Nanobody replacements against an iron-molybdenum cofactor biosynthesis domain

The surface covered by the nanobody joined the edge of a strand, the face of a helix and nearby loops. It belonged to a dinitrogenase iron-molybdenum cofactor biosynthesis domain-containing protein from Actinomycetota. All structures and outcomes here were computed, the outcomes by evaluating predicted interfaces, and none was measured.

Target sequence: MIIATPIDPEGRSAHSWGKAQWIGVADVRDGSVADWTVHEVRWDESHDAGTHGSHHARVVRFLKEQQIEAVVVDHVGDGMARTLHTMGIPTLQSSPGYAQASVLAALRGHHL

Starting nanobody: QVQLQESGGGLVQAGGSLRLSCVASGRGANLETRVWFRQAPGKERKFVAAIVGDLTSYAESVKGRFTISRDNAKNTVHLQMNSLKPEDTAVYYCHSWPRYTGAEYWGKGTQVTVSS

Predicted starting complex, target first:
């Protein structure tokens, strides 16, 4: 299962999906994180500088390119929440801490 | 409040093995999450391995060599370290936090030294 979560520069779970500077992508297989990849997406810049349409397009492109199946987030704005719902990508609640552990905790809470 | 205590460090030759333990004690010591970090002299602390319930994650540099496991009866997490290399030399820290609070718990660390 391929899962995205926003992260900070120290690798901890970050608060906001729509304004994330970095996204961690976990490939969780057989009860373990098989792959962990960090992407510098700079959505904080695209959110503030562009139109909502161009920002949303960048986020959608990322989700499709990385084949994201779920997101682990603390906060997501209404527009982004509708976009994720339309794409059939569930949102799972993050917990504070290091992002790989937060992803695993979210998965345990949802019996995946 | 929870206290974390590491043990099992020492000096070992390259290719050798060590088993670290992290015992949690105090009120709330039944922690779902335990994380190992390591810090070489003059370097930042780096992630080594995590266990959340029965789910695990490893840093790429230790995959296939290190195994994290838990003994819930003793509130203890183990890190089995095999095929040790000189670059594994560091102080190893046990870390955890409650799921909902911002509180963080750190052990005092245990030294691992791998000689060539």

Numbering ran sequentially along each chain, without an antibody scheme. At the start, the binder's CDR2 lay along the target's G31 to V33 and against its helix, from Q100 to R108, while CDR3 reached the target's P96 to Y98. Every replacement was made in the binder, on the best design so far, called the parent sequence.

Round 1. L to F at position 55, S to G at 57 and Y to F at 58, all in CDR2, were predicted to diminish binding. The binder's L55 had rested against the target's G31, L104 and R108, and its S57 had hydrogen-bonded to the target's Q100. The variant had no reliable pose, so the cause stayed unresolved.

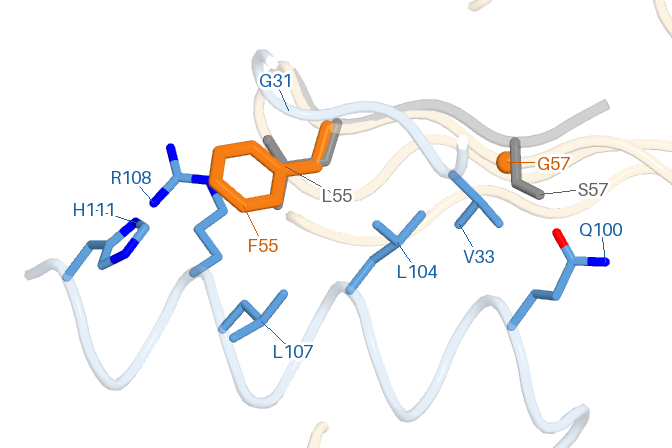
L to F at 55 and S to G at 57 near the target's V33, Q100 and L104, with old side chains gray, new ones orange and target residues blue. The close-ups each come from a single predicted structure, whose polar contacts are dashed; the text counts only contacts that most of the models share.

Round 2. With S to A at position 57 and P to T at 98, predicted affinity rose, and both were kept. The binder's A57 gave up serine's hydrogen bond and nestled against the target's V33 and Q100, suggesting that a methyl group suited this spot. Position 98, in CDR3, made no lasting contact before or after.

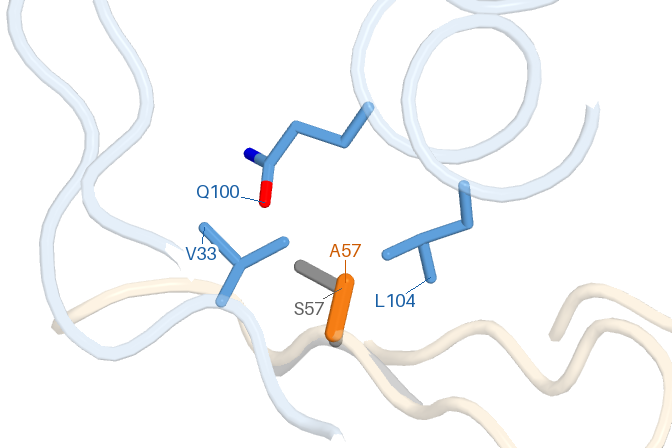
S to A at 57, with the target's V33, Q100 and L104.

Round 3. H to D at position 95 and R to Q at 99, both in CDR3, were computed to be favorable and carried forward. The old histidine had touched the target's Y98, and the arginine had hydrogen-bonded to the backbone of its A105. Neither new residue held a contact, and the binder's W97 lost some too, although framework F47 now met the target's Y98. The contacts did not readily explain the gain.

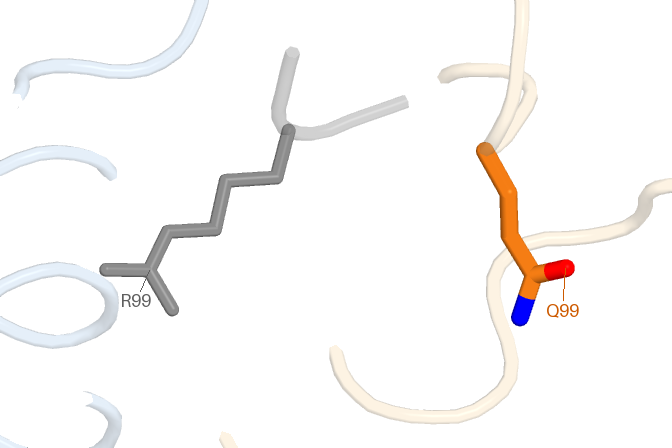
R to Q at 99, with the old binder laid onto the new pose and no target residue close enough to draw.

Round 4. L to F at position 55, on its own, was predicted to diminish binding sharply. No dependable pose emerged. Leucine had fitted among the target's G31, L104 and R108, where a rigid ring was probably the wrong shape.

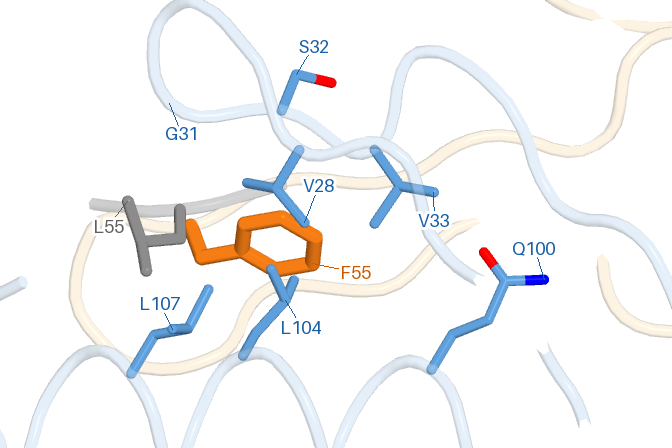
L to F at 55, laid onto the parent's pose near the target's G31, L104 and L107.

Round 5. Predicted affinity fell steeply with V to W at position 52. This CDR2 valine had sat against the target's helix at A101, L104 and A105. The variant could not be placed with confidence, plausibly because the indole was too large for such a close approach.

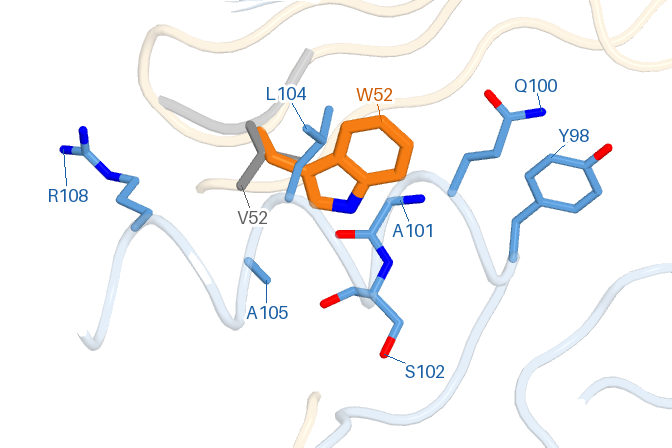
V to W at 52, laid onto the parent's pose near the target's A101, L104 and A105.

Round 6. A to S at position 57 with Y to K at 100 was computed to be unfavorable. Serine restored the hydrogen bond to the target's Q100, while the binder's position 100 stayed clear of the interface. Together with round 2, this hinted that alanine served better, though neither round isolated it.

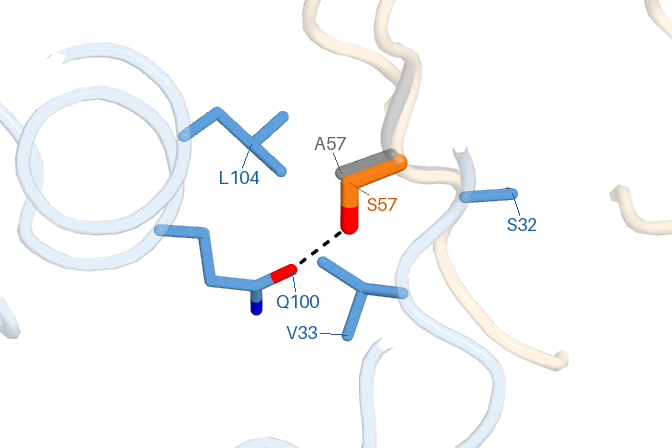
A to S at 57, with the target's V33, Q100 and L104.

Round 7. G to E at position 53, Q to T at 99 and Y to S at 100 were predicted to boost binding, and entered the parent sequence. The binder's E53 leaned on the target's R108, which glycine had only grazed, and its T99 reached the target's S95. Its L55 added contact with the target's L107, while its E32 lost a salt bridge to R108. Broader packing may have helped, but no single replacement could claim the credit.

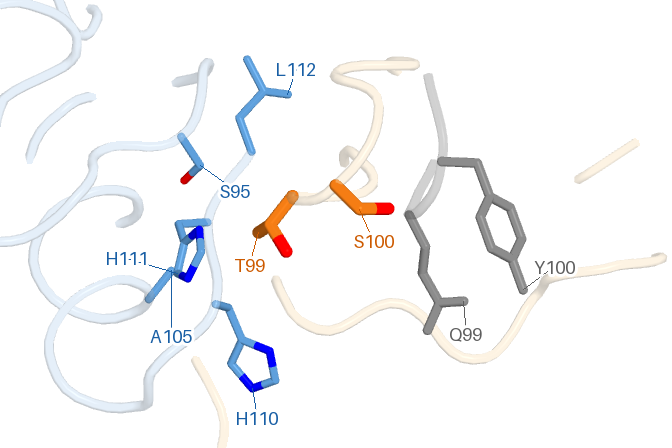
Q to T at 99 and Y to S at 100, with the old binder laid onto the new pose near the target's S95, H110 and H111.

Round 8. D to E at position 54 lowered predicted affinity. The CDR2 aspartate had formed a salt bridge with the target's R108, whereas glutamate hardly brushed it. The charge was unchanged, so the extra methylene apparently put the carboxylate out of position.

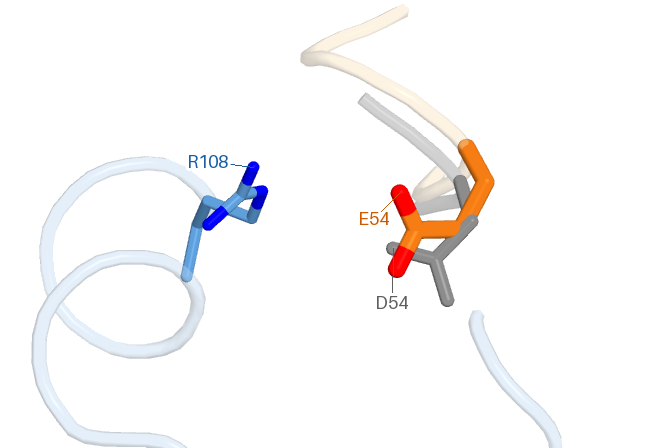
D to E at 54, with the target's R108.

Round 9. V to H at position 35 in CDR1, L to V at 55 and Y to N at 58 were computed to be strongly unfavorable, leaving no trustworthy pose. Of the old residues, only L55 had made substantial contact. Valine may have been too short to reach the target's L104 and L107, though the other replacements could also have mattered.

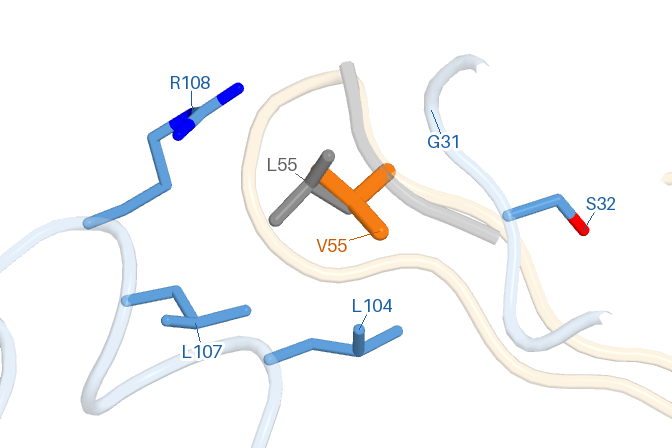
L to V at 55, laid onto the parent's pose near the target's L104, L107 and R108.

Round 10. D to F at position 54 with T to I at 56 was predicted to diminish binding greatly. Phenylalanine abandoned the salt bridge to the target's R108. Isoleucine kept the backbone pairing with the target's G31 and V33 but, lacking a hydroxyl, lost threonine's hydrogen bonding to its S32.

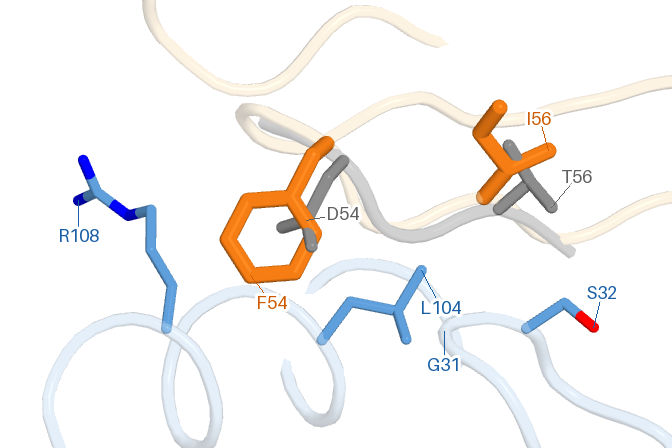
T to I at 56 and D to F at 54, with the target's S32 and R108.

Round 11. After A to T at position 57, Y to K at 58 and W to D at 97, predicted affinity fell far. The pose became uncertain. Threonine may have crowded the target's V33 and Q100, or aspartate may have failed to replace tryptophan's broad contact with the target's P96, G97 and A101.

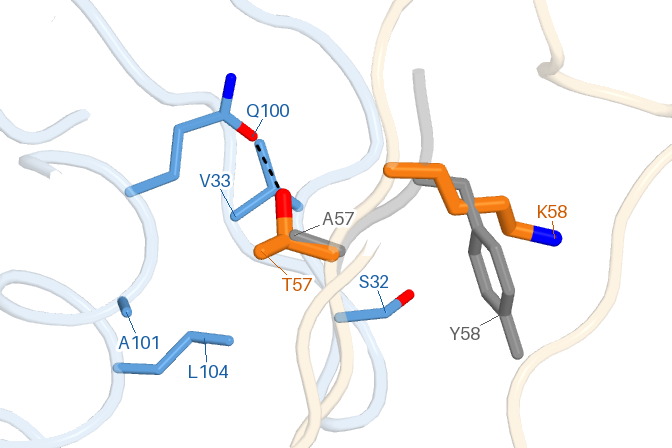
A to T at 57 and Y to K at 58, with the target's S32, V33 and Q100.

Round 12. V to I at position 52 and E to Y at 53 were computed to be highly unfavorable. Again no convincing pose was found. Both added bulk where the binder met the target's helix, around A105 and R108, so crowding was a plausible cause, as in round 5.

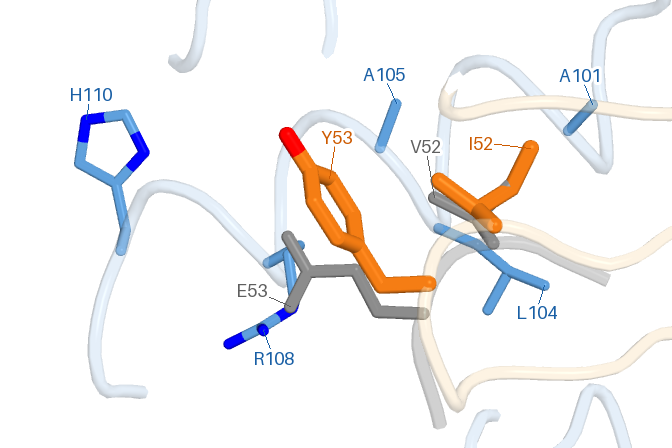
V to I at 52 and E to Y at 53, with the target's L104, A105 and R108.

Round 13. T to I at position 56, now with S to Y at 100, was predicted to diminish binding. Hydrogen bonding to the target's S32 vanished again, and CDR3 slipped off the target's S95 and P96, though tyrosine itself made no stable contact. The milder loss than in round 10 suggested that removing the binder's D54 had been costly there.

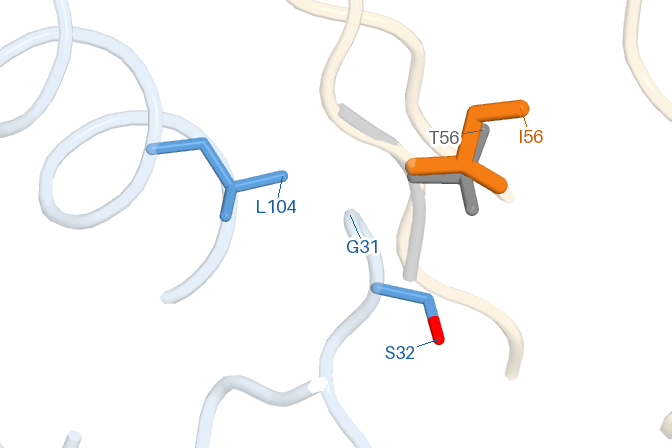
T to I at 56, with the target's G31, S32 and L104.

Round 14. E to K at position 104, in CDR3, raised predicted affinity and was retained. Glutamate's salt bridge to the target's R12 disappeared, and lysine found no partner. Elsewhere, the binder's F47, A50 and E53 gained contact with the target's Q100, A101 and H110 respectively, while its W97 left the target's P96. The benefit therefore seemed indirect, perhaps from the binder settling differently.

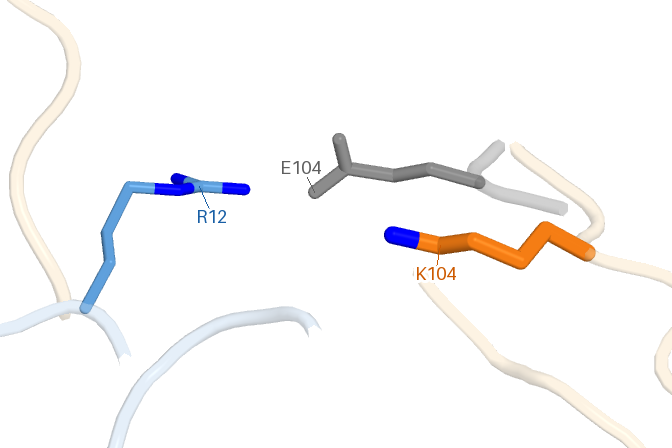
E to K at 104, with the target's R12.

Round 15. E to Q at position 53 with T to S at 56 was computed to be unfavorable. Glutamine kept a hydrogen bond to the target's H110 but lost the salt bridge that glutamate by now made with its R108. Serine, despite its hydroxyl, no longer bonded to the target's S32, so threonine's methyl may have helped orient that group.

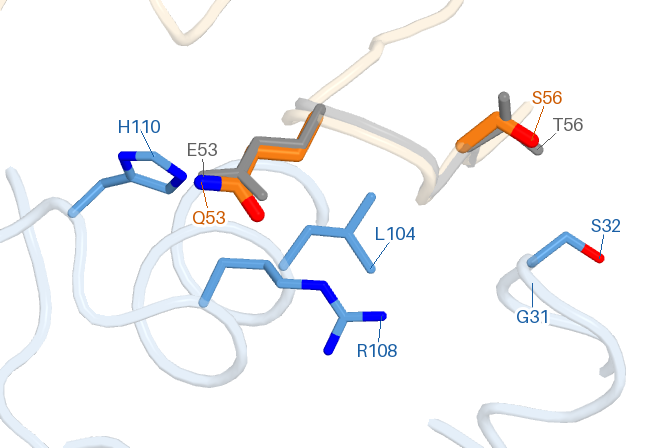
T to S at 56 and E to Q at 53, with the target's S32, R108 and H110.

Round 16. E to D at position 53 and T to S at 99 left predicted affinity about level, and the parent sequence stayed. Aspartate still hydrogen-bonded to the target's H110 but made no salt bridge with its R108, and serine lost threonine's contact with the target's H110 and H111. That salt bridge thus looked dispensable, which pointed tentatively to position 56 in the previous round.

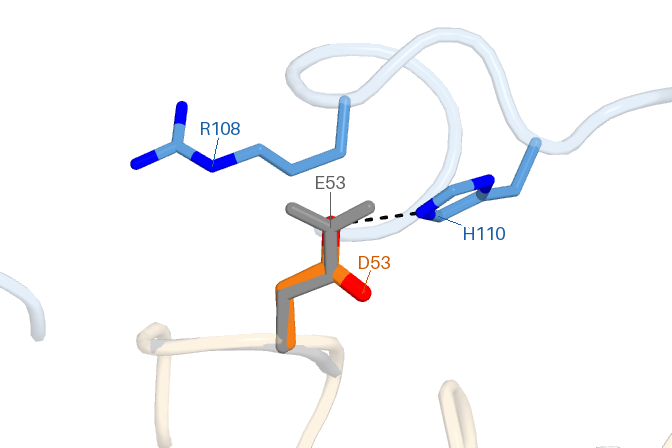
E to D at 53, with the target's R108 and H110.

Round 17. Predicted affinity dropped heavily with D to E at position 54 and A to N at 57. No credible pose remained. Glutamate alone had cost less in round 8, on an earlier parent, so asparagine probably added strain beside the target's V33 and Q100.

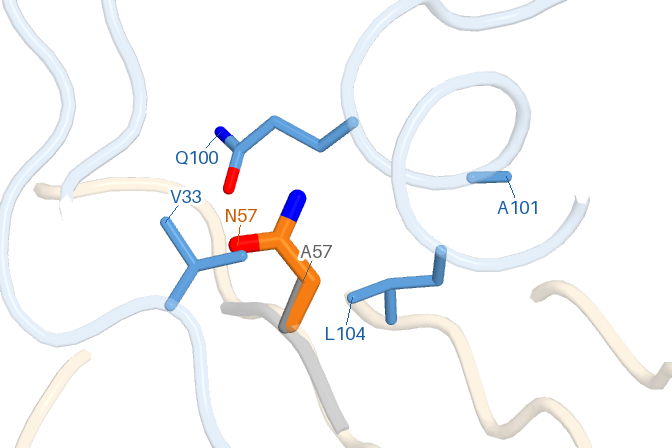
A to N at 57, laid onto the parent's pose near the target's V33, Q100 and L104.

The best design came from round 14, with a confidently modelled interface and predicted binding far better than at the start. It carried the replacements E53, A57, D95, T98, T99, S100 and K104.

Final nanobody: QVQLQESGGGLVQAGGSLRLSCVASGRGANLETRVWFRQAPGKERKFVAAIVEDLTAYAESVKGRFTISRDNAKNTVHLQMNSLKPEDTAVYYCDSWTTSTGAKYWGKGTQVTVSS

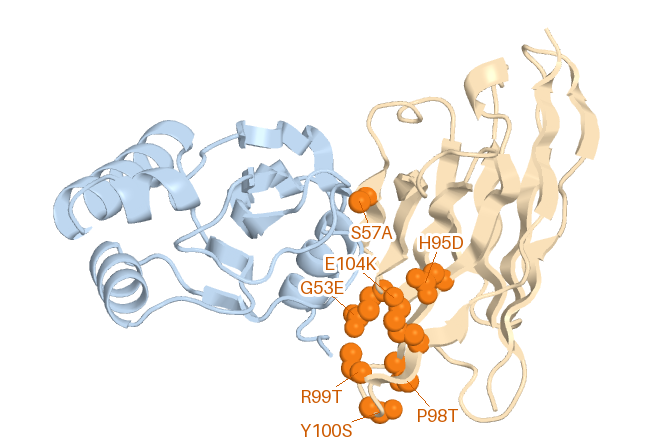
The final complex, with the target pale blue, the binder pale orange and side chains that differ from the start as orange spheres.

The predictions favored an interface carried by a closely fitted CDR2. In the binder, that meant compact valine at 52 and leucine at 55 against the target's helix, and short, acidic aspartate at 54 for the target's R108. Threonine at 56 bonded to the target's strand, small alanine at 57 fitted by its V33, and glutamate, or perhaps aspartate, at 53 reached its H110. Around this core, the binder's F37 and F47 covered the target's Y98, and its W97 and T99 met the target's loops, while lysine was preferred to glutamate at 104. The predictions argued against added bulk at 52, 55 or 57, a longer side chain at 54, and giving up threonine at 56.